The site on this putative PIN-family toxin, a toxin-antitoxin system component from the Terrabacteria group, posed a problem of mixed chemistry. Nonpolar leucine, phenylalanine, methionine and alanine side chains lay beside charged residues and polar loops, so a binder had to cover a greasy surface while leaving nearby polar groups either solvated or paired. Edits to an 85-residue minibinder were tried in succession, each variant being built on, and compared with, the running best. All structures and binding outcomes were computational estimates, and none was measured.

Target sequence: MSYIAVFDTNILISALLSTTSYPFQYLALAKTGKIKSVTCQGILDEFREKLLLKCKFSEEMAKAAVDEVLSFSNLVRISRTLKTIPADPDDDRVVECAVMGNVSHIVTGDKLR

Starting binder: PRLVVLGFDPRRGRLYWLPVSEETARRYARRARRIRDDPEALRELAREIAREVARQNGVDPASGPYFVFLEDDGEELTMAFNVRQ

Folding the sequences together gives this model.
């Protein structure tokens, strides 16, 4: 069984801002193919937006960051006909991506130490 | 404190990390604290950080842009700038 993971936006940003963190180590495993990374356009759009607005990236640098994630990730499409989680006020694109990508592991905030 | 410096290689379209020692991070965090209420001084400090860190790593400081992120949680200090020389 191979590990398939979805990385939320905060994990992606943390990996850029700390090369000694668990997020950085997880992304390094994905880059080398040790785990499979799954993402969706909603996560990438949020990632780009936070890089531009919060991290003050230039458009060129933000594009480079997104392209790097795409280079080692499988992009899945989200169907808006799923009603189990998206109707919840705490709707989370990461969960939708995990369901559509049939992932074995979701990497989020402080739950994955 | 945490000091992260990212460069951008326009030929490859890729980001790269410039290693920063803990000593360098602490030194710049102390300086940032003294000018924390002056955004223009902080931007100039970020430019200086990028220049020094690029040189320490054998990278042309003028090849920027560079992203400079400095955080010192004990002092509730955070700065982030995208700078050129």
């Amino acid at each position: 069984m191979s590990y398939i993971a979805v990385f939320d936006t905060n994990i992606l940003i943390s990996a850029l801002l700390s090369t000694t963190s668990y997020p950085f180590q997880y992304l390094a495993l994905a880059k080398t193919g040790k785990i499979k990374s799954v993402t969706c356009q909603g996560i990438l759009d949020e990632f780009r937006e936070k890089l531009l607005l919060k991290c003050k990236f230039s458009e060129e640098m933000a594009k480079a960051a997104v392209d790097e994630v795409l280079s080692f990730s499988n992009l899945v499409r989200i169907s808006r006909t799923l009603k189990t989680i998206p109707a919840d006020p705490d709707d989370d694109r990461v969960v939708e991506c995990a369901v559509m990508g049939n992932v074995s592991h979701i990497v989020t905030g402080d739950k994955l130490r | 404190p945490r000091l992260v410096v990212l460069g951008f290689d326009p030929r490859r379209g890729r980001l790269y990390w410039l290693p920063v020692s803990e000593e360098t991070a602490r030194r710049y965090a102390r300086r940032a604290r003294r000018i924390r209420d002056d955004p223009e001084a902080l931007r100039e400090l970020a430019r200086e950080i990028a220049r020094e860190v690029a040189r320490q790593n054998g990278v042309d400081p003028a090849s920027g842009p560079y992203f400079v992120f400095l955080e010192d949680d004990g002092e509730e200090l955070t700065m982030a700038f995208n700078v050129r020389q």

The starting binder met the target mainly through its strands. On the first, Arg2, Val4 and Leu6 rested against target Ser18, Leu17 and Phe57, respectively. Binder Phe8 and Leu15 covered the target helix bearing Met61 and Ala64, while binder Trp17 hydrogen-bonded to the backbone of target Leu16. From the third strand, Phe67 and Phe69 both reached target Leu17.

## Variant 1: F69I

F69I underperformed the starting design in silico. Binder Phe69 had lain against target Leu17, but with isoleucine the complex could not be modelled reliably. A shorter, branched side chain may have been a poor substitute for the broad ring, despite being nonpolar too.

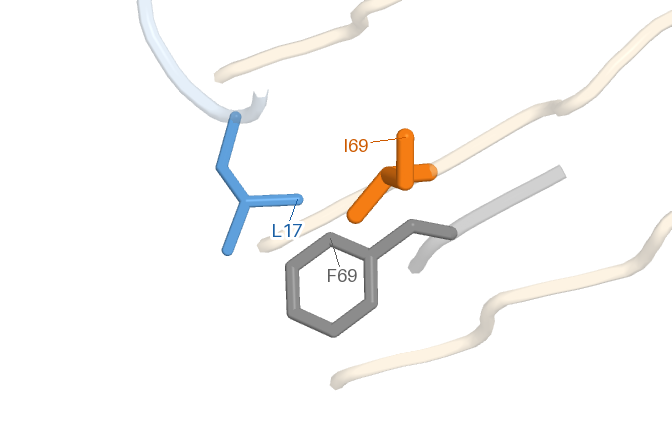
F69I beside target Leu17, with the old side chain in gray, the new one in orange and the target in blue. Here and below, any dashes link polar atoms that lie close in one sampled model; a bond that most other predictions lack is treated as absent in the text.

## Variant 2: F8Y/A80D

The pair F8Y/A80D scored below the starting design. Binder Phe8 had contacted target Glu60, Met61 and Ala64, while Ala80, on the fourth strand, grazed target Cys55 and Lys56. The variant had no dependable placement, and the effects of the added hydroxyl and carboxylate could not be separated.

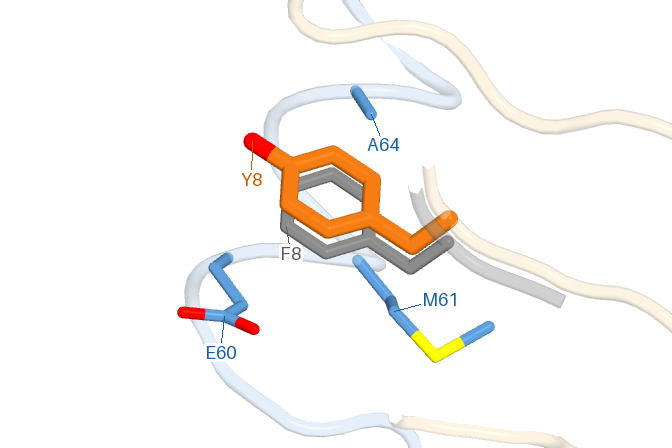
F8Y with target Glu60, Met61 and Ala64.

## Variant 3: R2Y

R2Y was predicted to diminish binding. Binder Arg2 had leaned on target Ser18, and no clear binding arrangement emerged with tyrosine. A rigid aromatic ring perhaps fitted this polar loop less readily than a flexible arginine.

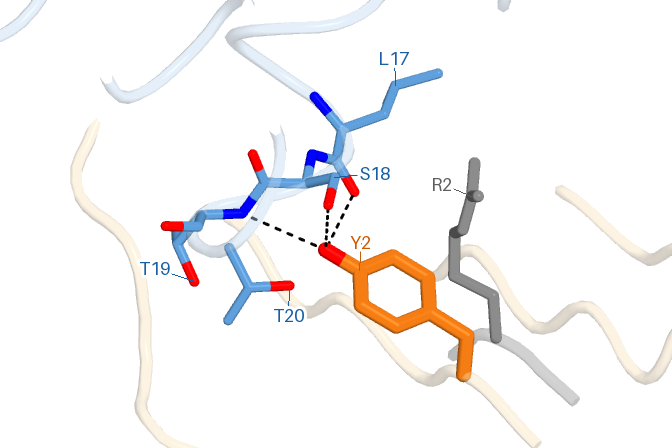
R2Y near target Leu17, Ser18, Thr19 and Thr20.

## Variant 4: A80K

A80K outperformed the starting design in silico and became the running best. Where binder Ala80 had brushed target Cys55 and Lys56, the longer lysine also reached Lys54, still only lightly. Charge complementarity could hardly explain a lysine being favored beside other lysines. Added reach may have helped, although such faint contacts left the cause uncertain.

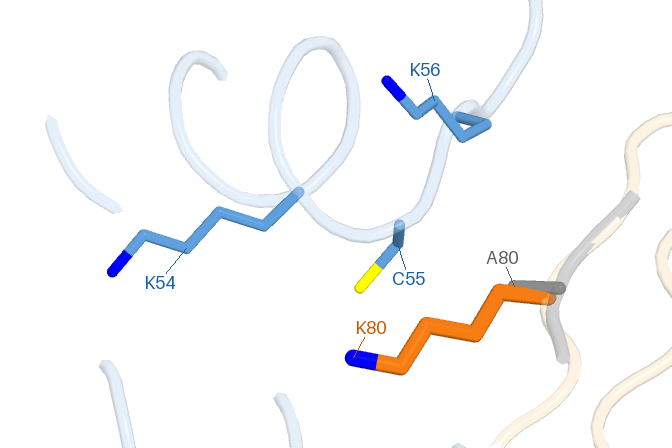
A80K alongside target Lys54, Cys55 and Lys56.

## Variant 5: L15E

L15E was predicted to be severely damaging relative to the running best. Binder Leu15, on the second strand, had nestled among target Met61, Ala64 and Ala65, and the glutamate variant yielded no trustworthy complex. Desolvating a carboxylate against this nonpolar patch would probably have been costly.

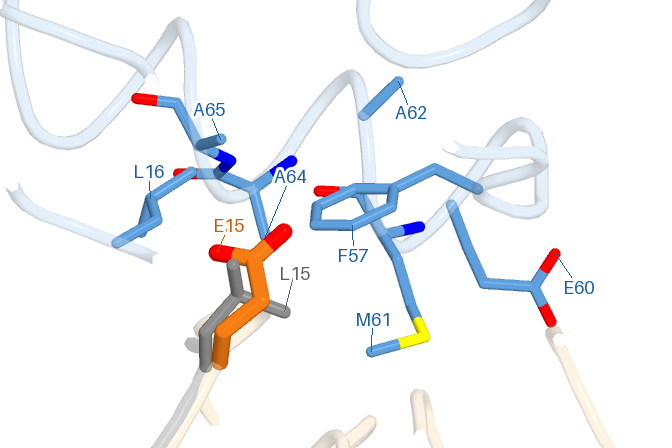
L15E laid onto the earlier design's pose, with target residues including Met61, Ala64 and Ala65.

## Variant 6: F8Y/N82H

Together, F8Y/N82H scored far below the running best. Binder Phe8 had covered target Glu60, Met61 and Ala64, and Asn82, on the fourth strand, had touched target Ser58. The new contacts could not be established, and although F8Y had now appeared in both unfavorable pairs, neither isolated its effect.

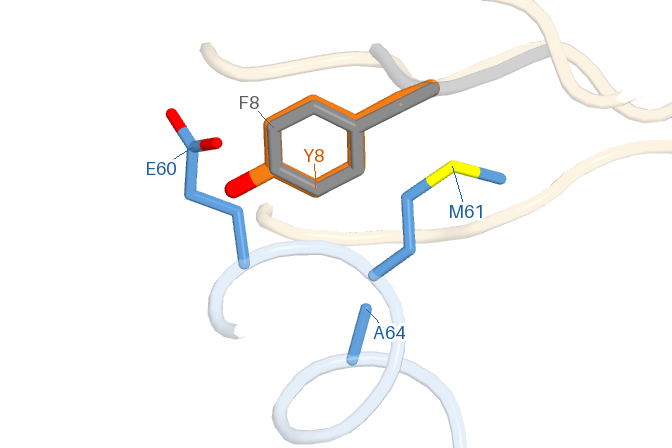
F8Y next to target Glu60, Met61 and Ala64.

## Variant 7: P65M/F67V

P65M/F67V probably underperformed the running best in silico and was set aside. In a binder loop, Met65 kept proline's contact with target Met61 and added Glu60. Binder Val67 retained target Phe57 and Met61 but no longer reached Leu17 or Cys55. Either the smaller side chain or the loss of proline's rigidity could have carried a cost.

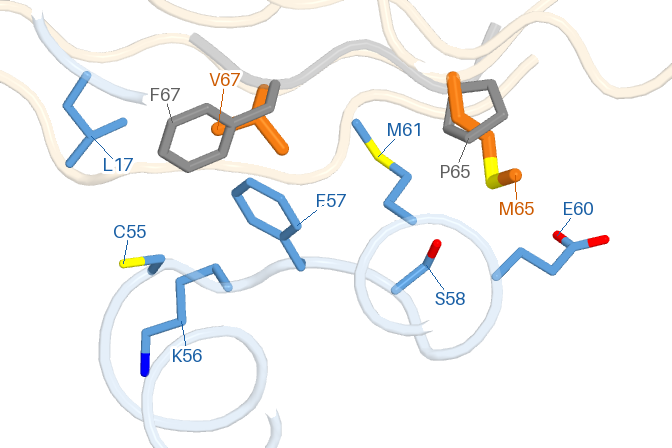
P65M/F67V with target residues including Leu17, Cys55, Phe57, Glu60 and Met61.

## Variant 8: L15M

L15M was predicted to diminish binding sharply. Leucine's seat on target Met61, Ala64 and Ala65 gave way to a model too uncertain to interpret. Because methionine is also nonpolar, the result suggested that binder position 15 depended on shape as well as hydrophobicity.

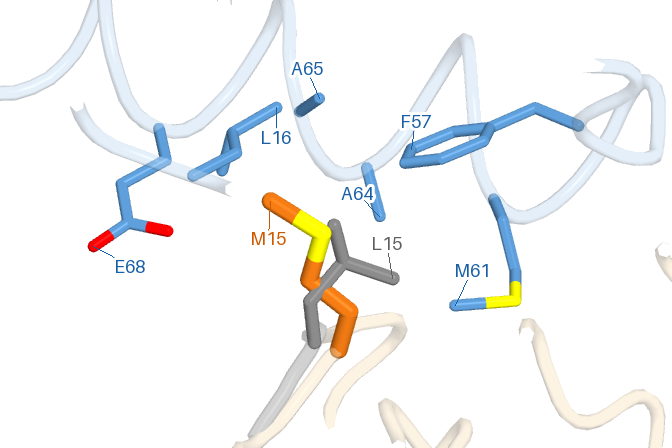
L15M amid target Leu16, Phe57, Met61, Ala64, Ala65 and Glu68.

## Variant 9: R2N

R2N was predicted to boost binding and joined A80K in the running best. Binder Asn2 exchanged arginine's contact with target Ser18 for a hydrogen bond to the backbone of target Leu17. Elsewhere, binder Lys80 gained a hydrogen bond to the backbone of target Lys54. The short amide apparently suited the main chain here better than the bulkier arginine or tyrosine had.

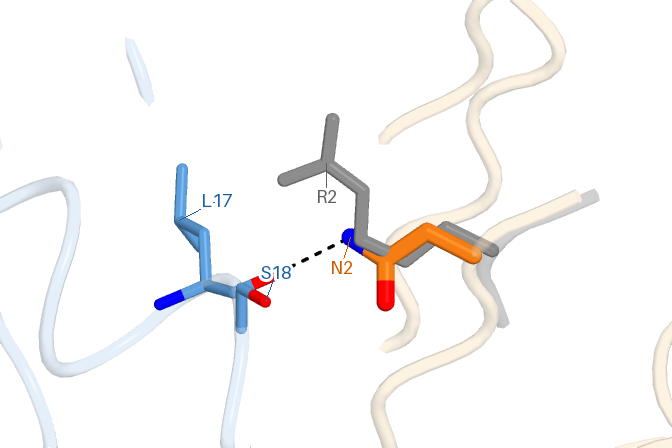
R2N beside target Leu17 and Ser18.

## Variant 10: L15N/F67H

L15N/F67H underperformed by a wide margin in silico. Binder Leu15 had covered target Met61, Ala64 and Ala65, and binder Phe67 had spanned target Leu17, Cys55, Phe57 and Met61. No convincing complex remained. Both edits brought polar groups to largely nonpolar surfaces, so either might have been responsible.

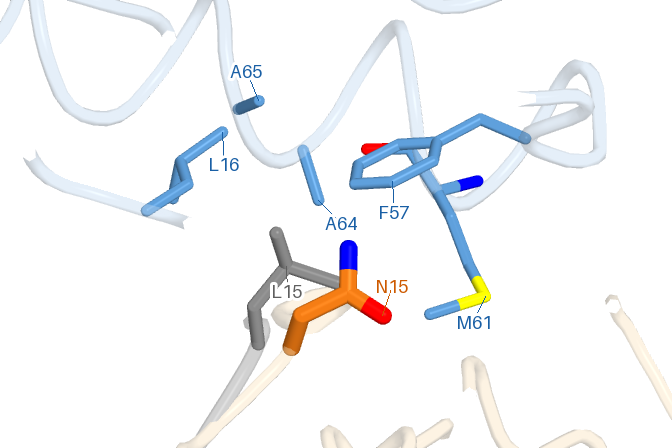
L15N laid onto the earlier design's pose, with target Leu16, Phe57, Met61, Ala64 and Ala65.

## Variant 11: F69M/N82D

With F69M/N82D, the design scored far below the running best. Binder Met69 still touched target Leu17. Binder Asp82 settled against target Ser58 and hydrogen-bonded to its backbone, where asparagine had only skimmed that region, but the bond from binder Lys80 to target Lys54 disappeared. That loss, the missing ring or the new charge may have outweighed the added bond.

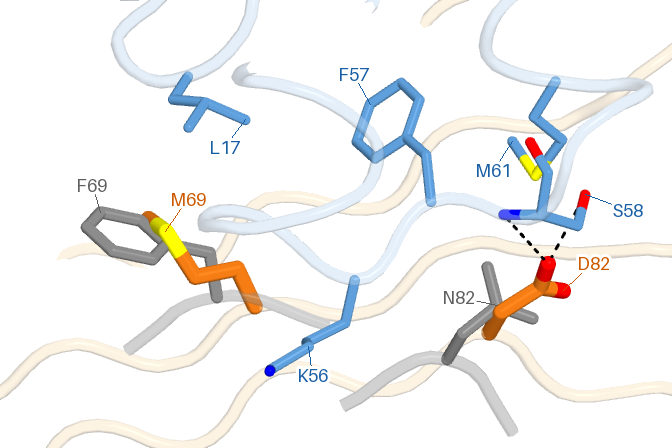
F69M/N82D with target Leu17, Lys56, Phe57, Ser58 and Met61.

## Variant 12: R14H/L15E

R14H/L15E was predicted to be highly damaging. Binder Arg14 had made only glancing contact with target Ala64, whereas its neighbor Leu15 sat against that same helix. The variant could not be placed with confidence. Since L15E alone had fared similarly, the glutamate was probably sufficient to explain the decline.

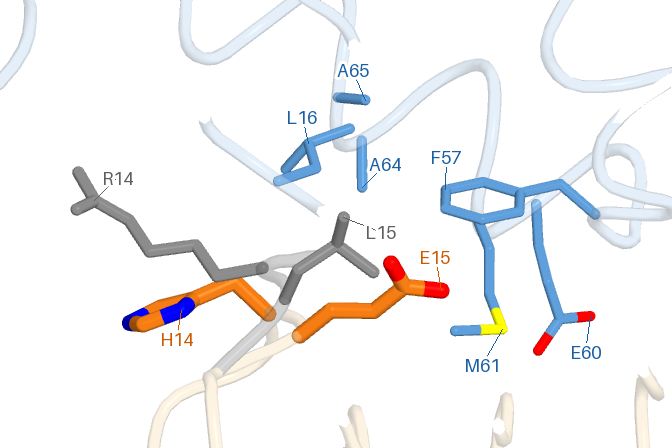
R14H/L15E laid onto the earlier design's pose, near target residues including Met61, Ala64 and Ala65.

## Variant 13: F8Y/F67L

F8Y/F67L scored above the running best, and both edits were carried forward. Binder Tyr8 preserved the contacts with target Glu60, Met61 and Ala64. Binder Leu67 kept target Phe57, gave up Leu17, Cys55 and Met61, and gained Lys56, whose backbone now hydrogen-bonded to binder Asn82. Leucine may have let the sheet settle differently against this loop, but neither edit was tested alone. The earlier pairs containing F8Y had evidently not ruled out tyrosine.

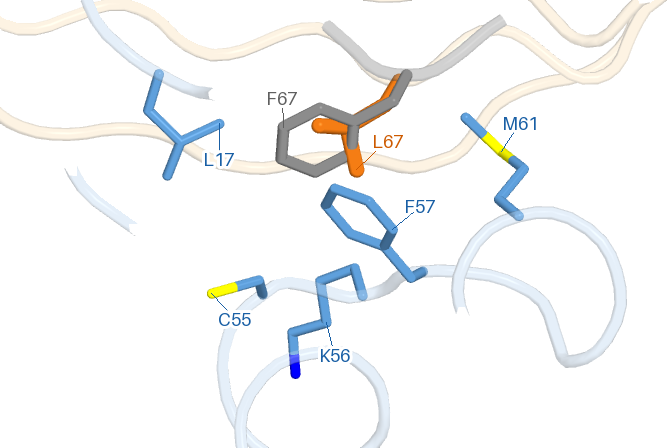
F67L among target Leu17, Cys55, Lys56, Phe57 and Met61.

## Variant 14: A25V

A25V was predicted to be tolerated, scoring about level with the running best, and was not adopted. In the binder's first helix, neither alanine nor valine made lasting contact with the target, consistent with the neutral result.

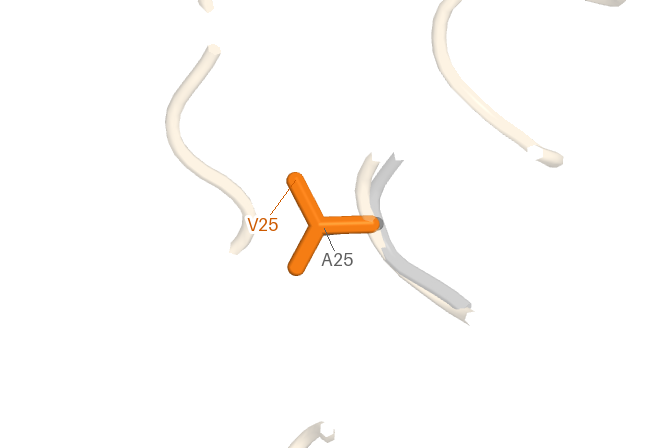
A25V, with no target residue near enough to be drawn.

## Variant 15: A25V/Y66F

The combination A25V/Y66F was predicted to be advantageous and became the running best. Neither binder position steadily touched the target before or after, so contacts did not explain the gain. The neutrality of A25V pointed to Y66F on the third strand, acting alone or with Val25, perhaps through better packing within the binder.

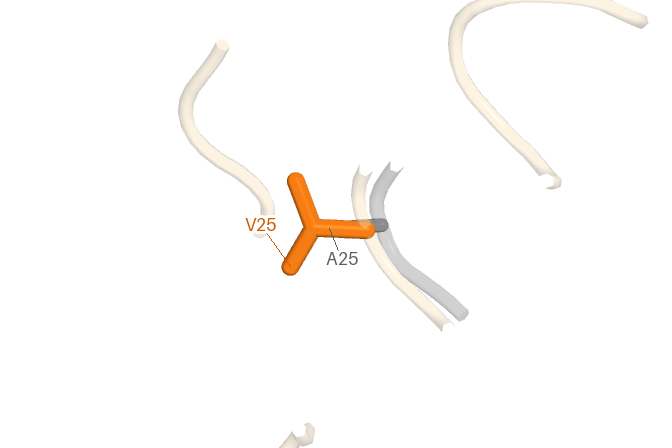
The A25V edit, with no target residue within drawing distance.

## Variant 16: F69Q

In silico, F69Q underperformed the running best. Binder Gln69 stayed against target Leu17 and added a hydrogen bond to its backbone, yet binder Lys80 lost its bond to target Lys54. Taken with the isoleucine and methionine variants, this suggested that the aromatic ring helped to position the sheet as a whole.

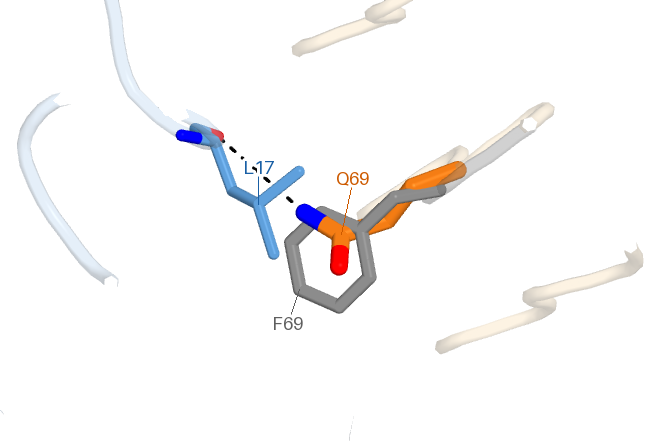
F69Q next to target Leu17.

## Variant 17: W17I

W17I was predicted to diminish binding greatly. On the binder's second strand, Trp17 had hydrogen-bonded to the backbone of target Leu16 and lain against Leu16, Thr19 and Phe24. Isoleucine kept only the Thr19 contact. It lacks both the breadth of the indole and its NH donor, which plausibly accounted for the loss.

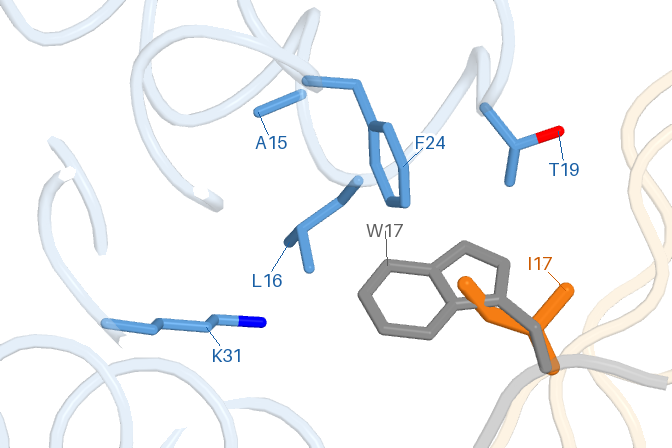
W17I with target Ala15, Leu16, Thr19, Phe24 and Lys31.

## Variant 18: L15M

Tried on the updated running best, L15M again scored far below its parent. Binder Met15 retained target Met61 and Ala65 but traded Ala64 for Phe57, and binder Asn82 ceased to pack against target Lys56. The longer, unbranched side chain may have shifted the binder's seating on the helix.

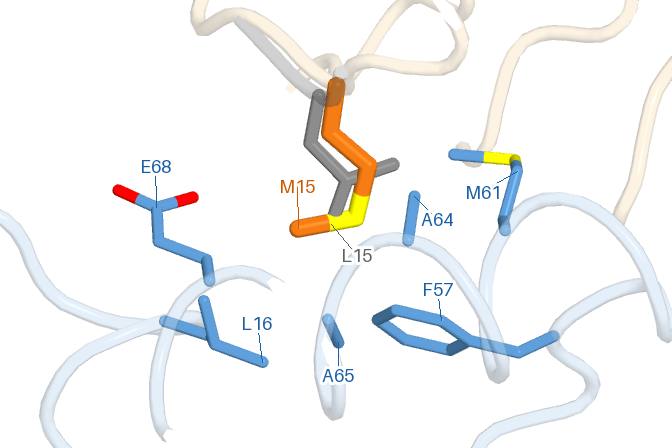
L15M with target Leu16, Phe57, Met61, Ala64, Ala65 and Glu68.

## The resulting design and the preferences of the site

The best design overall was variant 15, carrying R2N/F8Y/A25V/Y66F/F67L/A80K. It scored far above the starting binder, and its interface was predicted with confidence.

Final binder: PNLVVLGYDPRRGRLYWLPVSEETVRRYARRARRIRDDPEALRELAREIAREVARQNGVDPASGPFLVFLEDDGEELTMKFNVRQ

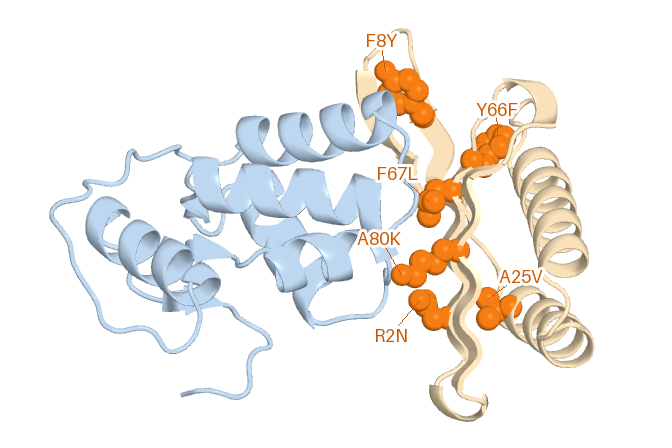
The whole final complex, with the target in pale blue, the binder in pale orange and side chains that differ from the start as orange spheres.

The predictions favored a closely fitted nonpolar center. The evidence was clearest for binder Leu15 against target Met61, Ala64 and Ala65, binder Trp17 against target Leu16, Thr19 and Phe24, and binder Phe69 against target Leu17. Binder Tyr8 and Leu67 were favored as a pair, while Val4 and Leu6 maintained contacts with target Leu17 and Phe57 but were never varied.

Around that center, the models favored polar side chains able to reach the target's main chain: binder Asn2 to target Leu17, Lys80 to target Lys54 and Asn82 to target Lys56. They disfavored glutamate or even methionine at binder position 15, tyrosine at position 2, and removal of the rings at positions 17 and 69. A new hydrogen bond brought no predicted net benefit when the Phe69 ring and the Lys80 bond were lost along with it.